Designing an antibody Fv against a DUF7344 domain-containing protein

The target is a DUF7344 domain-containing protein from Haloarcula sp. K1.

Target sequence: MPEFHADEWSQTIIDYLTDADDRTASLDALIEHIIDQETNAVAPDRETVTYEVVHACLPTLAESGVVTFDERTETITYRPPPAR

Starting heavy (HC) and light (LC) variable domains, each numbered sequentially: VH: EVQLVESGGGLVQPGGSLRLSCAASGFTFSDHFMSWVRQAPGKGLEWVSLILSLGTALYADSVKGRFIISRDNSKNTLYLQMNSLRAEDTAVYYCARFEVSTSTLVWGQGTTVTVSS VL: DIQLTQSPSFLSASVGDRVTITCRASQGLGSGLAWYQQKPGKAPKLLIYGASTLQSGVPSRFSGSGSGTEFKLTISSLQPEDFATYYCQQTGGSFPMTFGQGTRLEIK

Folding the sequences together gives this model.
Amino acid sequence: MPEFHADEWSQTIIDYLTDADDRTASLDALIEHIIDQETNAVAPDRETVTYEVVHACLPTLAESGVVTFDERTETITYRPPPAR
Amino acid sequence: EVQLVESGGGLVQPGGSLRLSCAASGFTFSDHFMSWVRQAPGKGLEWVSLILSLGTALYADSVKGRFIISRDNSKNTLYLQMNSLRAEDTAVYYCARFEVSTSTLVWGQGTTVTVSS
Amino acid sequence: DIQLTQSPSFLSASVGDRVTITCRASQGLGSGLAWYQQKPGKAPKLLIYGASTLQSGVPSRFSGSGSGTEFKLTISSLQPEDFATYYCQQTGGSFPMTFGQGTRLEIK
Repeated sequence: MPEFHADEWSQTIIDYLTDADDRTASLDALIEHIIDQETNAVAPDRETVTYEVVHACLPTLAESGVVTFDERTETITYRPPPAR
Repeated sequence: EVQLVESGGGLVQPGGSLRLSCAASGFTFSDHFMSWVRQAPGKGLEWVSLILSLGTALYADSVKGRFIISRDNSKNTLYLQMNSLRAEDTAVYYCARFEVSTSTLVWGQGTTVTVSS
Repeated sequence: DIQLTQSPSFLSASVGDRVTITCRASQGLGSGLAWYQQKPGKAPKLLIYGASTLQSGVPSRFSGSGSGTEFKLTISSLQPEDFATYYCQQTGGSFPMTFGQGTRLEIK
């Protein structure tokens, strides 16, 4: 039974974006990164990763203000907390 | 106002094919993920497919390999090509806009597909 | 797949009654549950998302509660237009998207 990975993959998304140029990445790049981070022995299929990122990770991250998601271009941008 | 109007339903024999269309208006179609959900007569709701803005498609296992979701953003139209139809595919098919922020659906009117000998 | 089981499957009630419908998930969903209302011959309409957030335009007599594996939809004072079938949908679970089997609410 595959485990639900939303917390783990949400952190993976944040880590990837903070290292990316302009703190922005395509959904496709994020999904490829998640798949590549998993060991070659038990890689999650792309369909499952795509669904859980779209269904669980992005809504949670966007609601909390950590990322913005542009649905038209399928791009995600990290929004660091506002400076004081 | 969001409007989703499905068409292309009808009676078809098992093993046949049918193409459903969904005309969208009242929102920027290319900005949104879209879905098909079906409801067999007197039964509950079953998710069929999801298509992302740039065309990536996901399918329920029950239709994988037989159904193809597609979109034409220039025509504000969602499609479902249904091949190798079976009696259990008989249902009302709803076009829906997928709301990423809440993971919920805004539903169209539905179109009826009947697969019968 | 995440199974959503609604109880009761059928409910008969009078106008003015307080009605509660339960949705139980086979896995924890956090707050990721939505409720829809469907009248005969019509498409479902969203009532509640995020377990407890009322959709714009939905009457305040509707409320949602719960988290994890058990969720409830409550209608505080049933109105004639509330007789319908109600569905829950998991929005915080794994692939694929799934719905409860429905609860039909009819006039007594």

All structures here are computer models, and every effect on binding is predicted from them rather than measured.

Trial 1. Q: What does HC Ser53Thr + HC Val100Phe do to the starting design?
A: The pair is predicted to strengthen binding and becomes the working design. In CDR-H3, valine reaches target Phe69 and Glu71, while the larger phenylalanine also covers Leu58 and Pro59. In CDR-H2, threonine keeps serine's hydrogen bonds to target Glu71 and Glu74 and adds another to Glu74. Both the wider nonpolar contact and the extra bond may contribute.

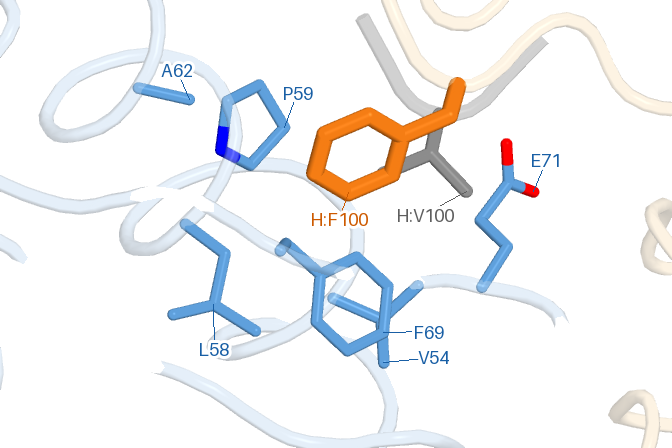
HC Val100Phe beside target Leu58, Pro59, Phe69 and Glu71, with the old side chain gray, the new one orange and target residues blue. The close-ups each come from a single predicted structure, whose polar contacts are dashed; the text follows the consensus of the predictions, so the two can differ.

Trial 2. Q: How does HC Ser103Gly + LC Phe95Ile compare with the working design?
A: Predicted binding is about the same, and the working design stands. Glycine gives up serine's hydrogen bond from CDR-H3 to the backbone of target His55. In CDR-L3, isoleucine stays against target Tyr51 but trades Glu47 for Thr48, and HC Trp47 also meets Tyr51. Losses and gains may simply cancel.

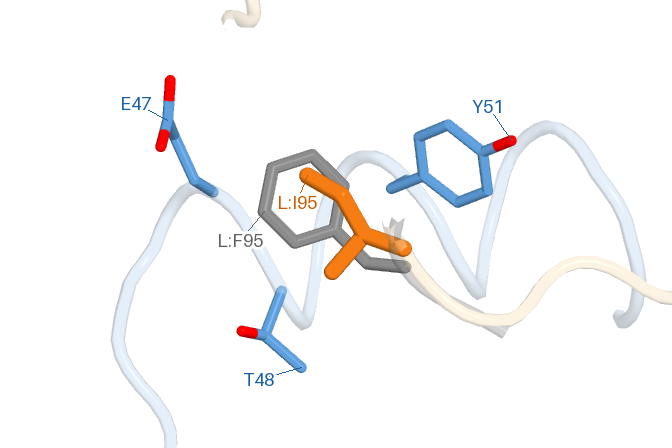
LC Phe95Ile with target Glu47, Thr48 and Tyr51.

Trial 3. Q: What comes of HC Ser30Asp + HC Leu58Val?
A: The prediction is essentially level, so neither is kept. In CDR-H1, aspartate turns a glancing contact with target Arg72 into a salt bridge, but neighboring HC Asp31 loses its contact with that arginine, perhaps leaving little net gain. In CDR-H2, valine touches target Glu47, Thr50 and Tyr51 just as leucine does.

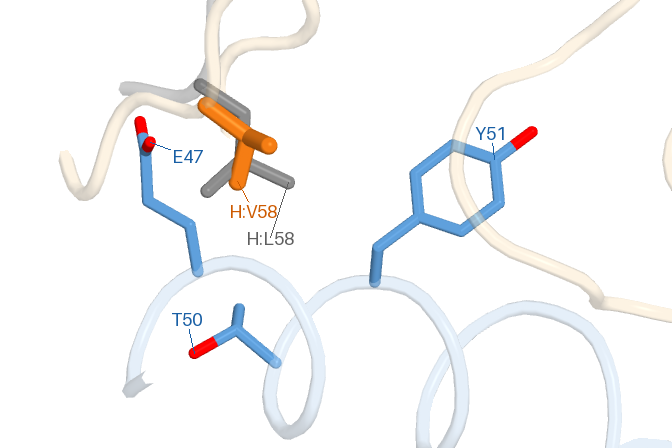
HC Leu58Val with target Glu47, Thr50 and Tyr51.

Trial 4. Q: What happens with HC Leu52Tyr on its own?
A: It comes out ahead in the prediction and joins the working design. Leucine at this CDR-H2 position rests against target Glu74. Tyrosine instead lies against target Leu27, Thr50, Val54 and His55, and hydrogen-bonds to His55. As the only substitution, it earns the credit, probably because its ring covers more of the target's helix while also supplying a polar bond.

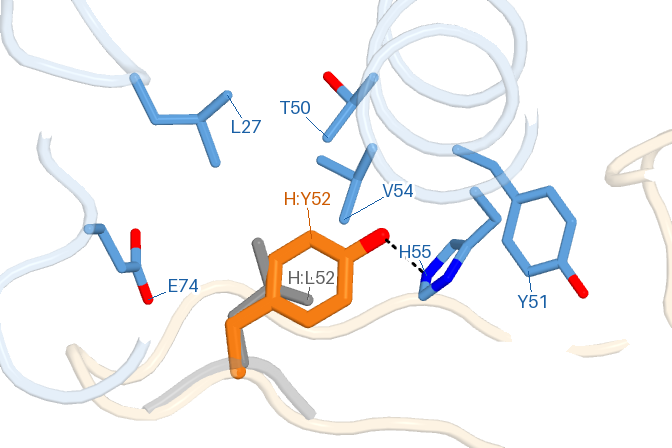
HC Leu52Tyr with target Leu27, Thr50, Val54, His55 and Glu74.

Trial 5. Q: Where does HC Asp31Ser + HC Phe98Tyr + LC Ser94Lys leave the design?
A: Predicted binding hardly moves, and the set is dropped. Tyrosine in CDR-H3 keeps phenylalanine's contact with target His55 and adds a hydrogen bond. Lysine in CDR-L3, where serine only skims the target, makes a salt bridge with target Glu52 and reaches Glu3 and Phe4. Serine at HC 31, however, loses most of aspartate's contact with target Arg72, which may offset these additions.

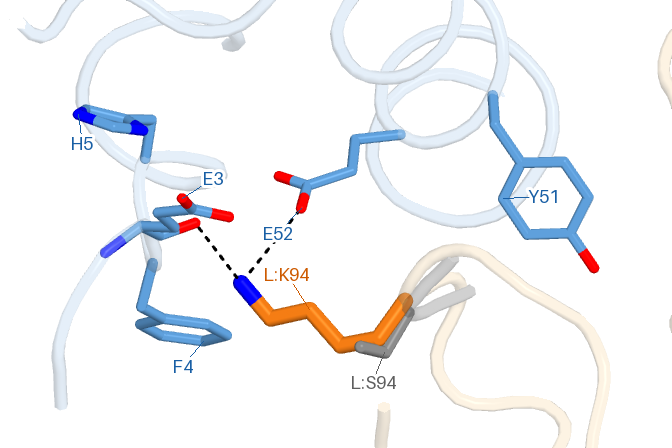
LC Ser94Lys with target Glu3, Phe4 and Glu52.

Trial 6. Q: How does HC Thr53Trp + HC Tyr59Thr + LC Gly93Gln fare?
A: It is far inferior by the score and is discarded. Tryptophan lies against target Phe69, Glu71 and Glu74 but loses two of threonine's hydrogen bonds, while HC Phe33 loses touch with Phe69 and Glu71. HC 59 in CDR-H2 keeps its backbone bond to target Glu47, and LC 93 in CDR-L3 remains marginal. A bulky ring crowding a small polar site is a plausible cause, though it is not tested alone.

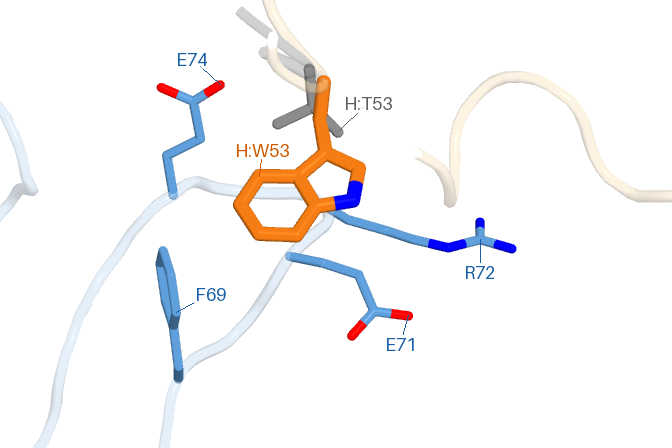
HC Thr53Trp with target Phe69, Glu71, Arg72 and Glu74.

Trial 7. Q: What is the effect of HC Phe33His + LC Ser94Thr?
A: The pair is predicted to weaken binding greatly and is set aside. Phenylalanine in CDR-H1 spans target Val54, His55, Phe69 and Glu71, whereas histidine retains only Glu71. LC 94 just grazes the target with either side chain. The likelier cause is therefore the smaller, more polar ring, which abandons the hydrophobic Val54 and Phe69.

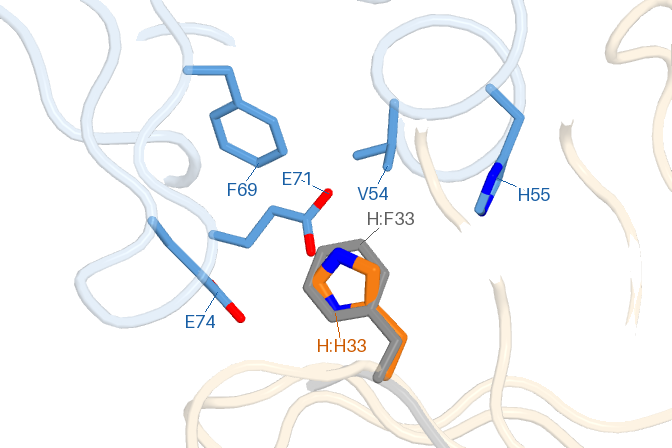
HC Phe33His with target Val54, His55, Phe69 and Glu71.

Trial 8. Q: What follows from HC Tyr52Glu + HC Tyr59His + LC Gly93Asp?
A: This variant falls far behind in the prediction and is not kept. It yields no reliable bound structure, so its contacts are unknown. Glutamate removes the ring that covers target Val54 and bonds to His55, and two acids are added near an already acidic surface. Either could hurt, as could replacing HC Tyr59.

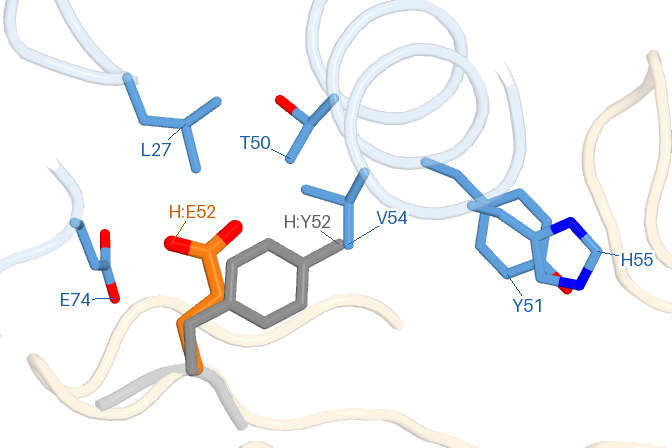
HC Tyr52Glu with target Thr50, Tyr51, Val54 and His55.

Trial 9. Q: What does the prediction make of HC Leu58Ala + HC Phe98Tyr + HC Ser103Arg?
A: The set is predicted to improve binding, and all three enter the working design. Tyrosine again adds a hydrogen bond to target His55. Arginine bonds to the backbone of His55, which serine by now only brushes, and reaches Pro59. Alanine keeps leucine's contact with target Glu47 but gives up Tyr51, and HC Asp31 gains a salt bridge with target Arg72. The extra bonds around His55 may explain the gain, but HC Phe98Tyr also appears in the level result of trial 5, and no substitution is isolated.

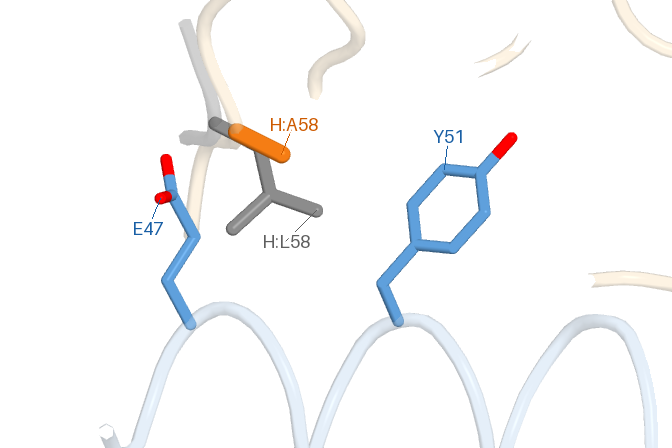
HC Leu58Ala with target Glu47 and Tyr51.

Trial 10. Q: How does the design respond to HC Leu50Asp + HC Ala57Arg + LC Gln27Tyr?
A: Predicted binding is much weaker, and the working design stays. Leucine in CDR-H2 sits against target His55, which aspartate scarcely reaches, and HC Tyr52 also loses its packing there. Arginine, like alanine, only skirts target Glu47, while tyrosine in CDR-L1 finds a new contact with target Phe4. A charge placed among the nonpolar groups around His55 may be the main cost.

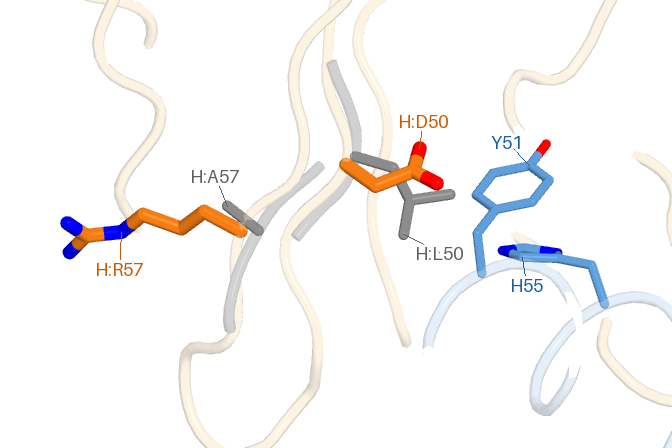
HC Leu50Asp + HC Ala57Arg with target Tyr51 and His55.

Trial 11. Q: What results from HC Asp31Thr + HC Tyr52Phe + LC Phe95Leu?
A: By the score it is greatly inferior, and it is dropped. No dependable complex emerges. Threonine cannot make aspartate's salt bridge with target Arg72, phenylalanine lacks tyrosine's hydroxyl for bonding to His55, and leucine replaces a ring that touches Glu47, Thr48, Tyr51 and Glu52. Each position has held another residue without such a collapse, so the losses may compound.

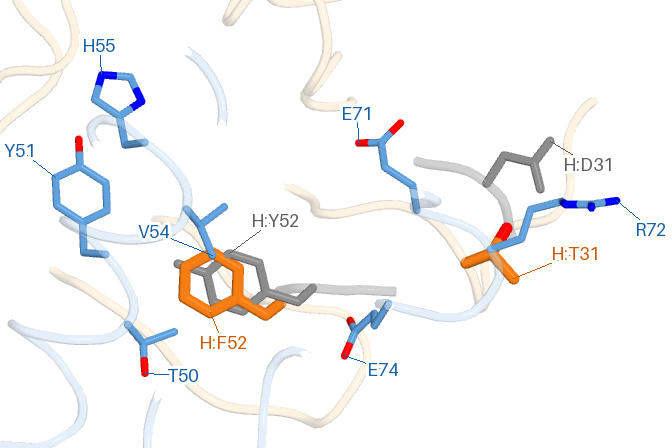
HC Tyr52Phe + HC Asp31Thr with target Val54, His55 and Arg72.

Trial 12. Q: How does HC Phe33Arg + LC Thr91Val turn out?
A: It is predicted to impair binding severely and is not adopted. Arginine forms a salt bridge with target Glu71 and a hydrogen bond to His55, but loses phenylalanine's contact with Phe69. Valine in CDR-L3 engages target Tyr51 and His55, where threonine makes little contact. Meanwhile, HC Tyr52 and HC Tyr98 both lose their bonds to His55. Together with trial 7, this suggests that HC 33 needs a nonpolar ring more than a complementary charge.

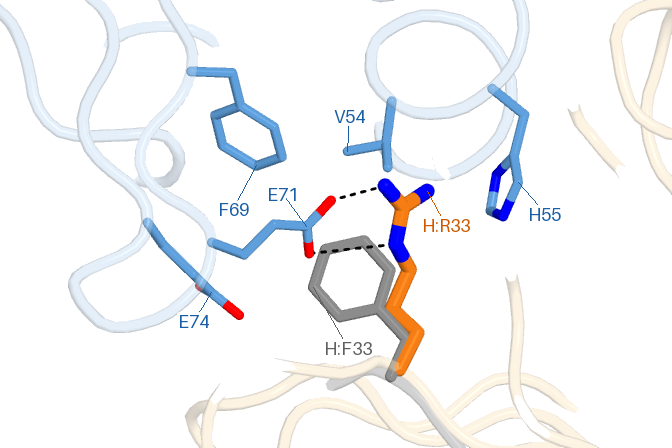
HC Phe33Arg with target Val54, His55, Phe69 and Glu71.

Trial 13. Q: What does HC Phe100His + LC Gly93Asp bring?
A: The prediction puts it far behind, so the working design holds. Histidine keeps target Pro59 and gains a hydrogen bond to Glu71, but loses phenylalanine's contacts with Val54, Leu58 and Phe69. One polar bond probably cannot repay that hydrophobic coverage. Aspartate makes little contact, yet it sits near target Glu52, and neighboring LC Phe95 loses its bond to that residue, so it may share the blame.

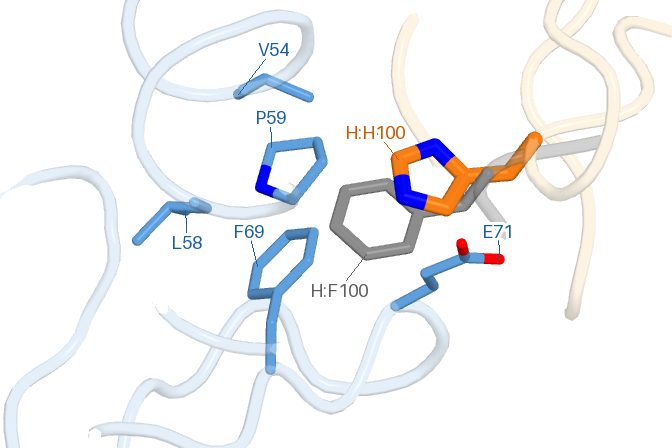
HC Phe100His with target Val54, Leu58, Pro59, Phe69 and Glu71.

Trial 14. Q: What is the outcome of HC Leu50Tyr + HC Leu54Asn?
A: Binding is predicted to weaken sharply, and neither is retained. The new contacts do not explain this: tyrosine adds target Tyr51 to leucine's contact with His55, and asparagine in CDR-H2 adds a hydrogen bond to Glu74. Elsewhere, HC Asp31 loses its salt bridge, HC Phe100 leaves target Val54, and HC Arg103 shifts its bonding from target His55 to Thr60 and Glu63. The fit as a whole may be disturbed.

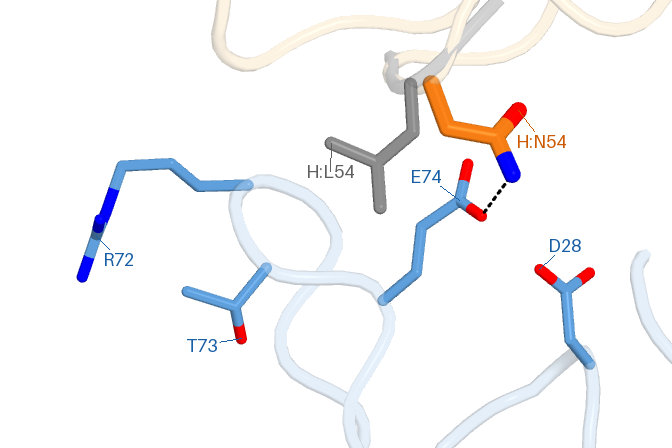
HC Leu54Asn with target Arg72, Thr73 and Glu74.

Trial 15. Q: How does HC Tyr52Asp + HC Tyr59Ile measure up?
A: It trails badly in the prediction and is discarded. The model cannot place this variant on the target with confidence. As in trial 8, an acid replaces the ring covering target Thr50, Val54 and His55, which is a likely cause. Both trials also replace HC Tyr59, whose backbone bonds to target Glu47, so the two effects cannot be separated.

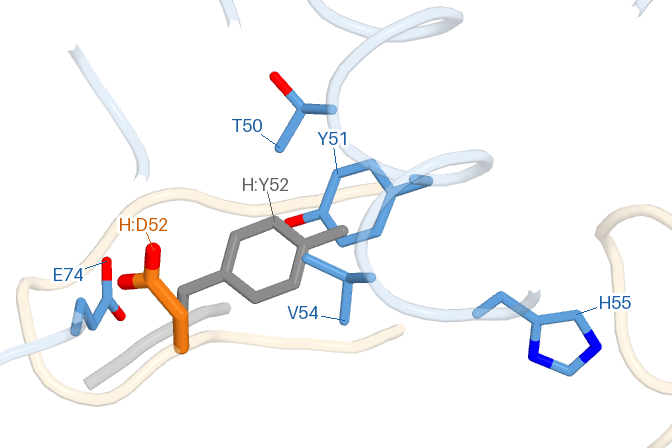
HC Tyr52Asp with target Thr50, Val54 and His55.

The best design overall comes from trial 9 and is predicted to bind far better than the start, with a confidently modelled interface. It carries HC Leu52Tyr + HC Ser53Thr + HC Leu58Ala + HC Phe98Tyr + HC Val100Phe + HC Ser103Arg, with LC unchanged.

Final sequences: VH: EVQLVESGGGLVQPGGSLRLSCAASGFTFSDHFMSWVRQAPGKGLEWVSLIYTLGTAAYADSVKGRFIISRDNSKNTLYLQMNSLRAEDTAVYYCARYEFSTRTLVWGQGTTVTVSS VL: DIQLTQSPSFLSASVGDRVTITCRASQGLGSGLAWYQQKPGKAPKLLIYGASTLQSGVPSRFSGSGSGTEFKLTISSLQPEDFATYYCQQTGGSFPMTFGQGTRLEIK

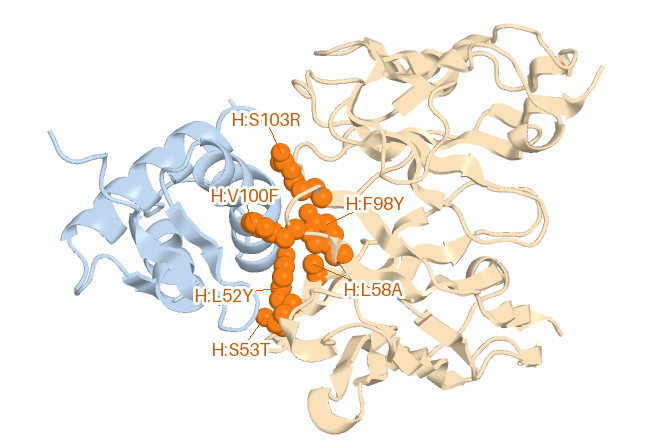
The whole final complex, with the target pale blue, the binder pale orange and side chains that differ from the start as orange spheres.

For this target, the predictions favor nonpolar rings at HC 33 and HC 100, covering target Val54, Leu58, Pro59 and Phe69. They also favor hydrogen bonds around target His55. Tyrosine at HC 52 has the clearest support, joined by HC Tyr98 and HC Arg103, with HC Leu50 resting alongside. A small polar side chain at HC 53 suits target Glu71 and Glu74, and HC Asp31 pairs with target Arg72. On the helix, LC Phe95 covers target Tyr51, while the HC Tyr59 backbone and HC Lys64 hold Glu47. HC 58 tolerates smaller side chains.

The predictions argue against polar or charged replacements at HC 33 and HC 100, acids at HC 50 or HC 52, and bulky rings at HC 50 or HC 53. Every variant that replaces HC Tyr59 or LC Gly93 also falls far behind. All these warnings come from combined substitutions, so the blame is inferred. Across the trials, a new salt bridge or hydrogen bond does not raise predicted binding when it costs the hydrophobic coverage or the bonds to target His55.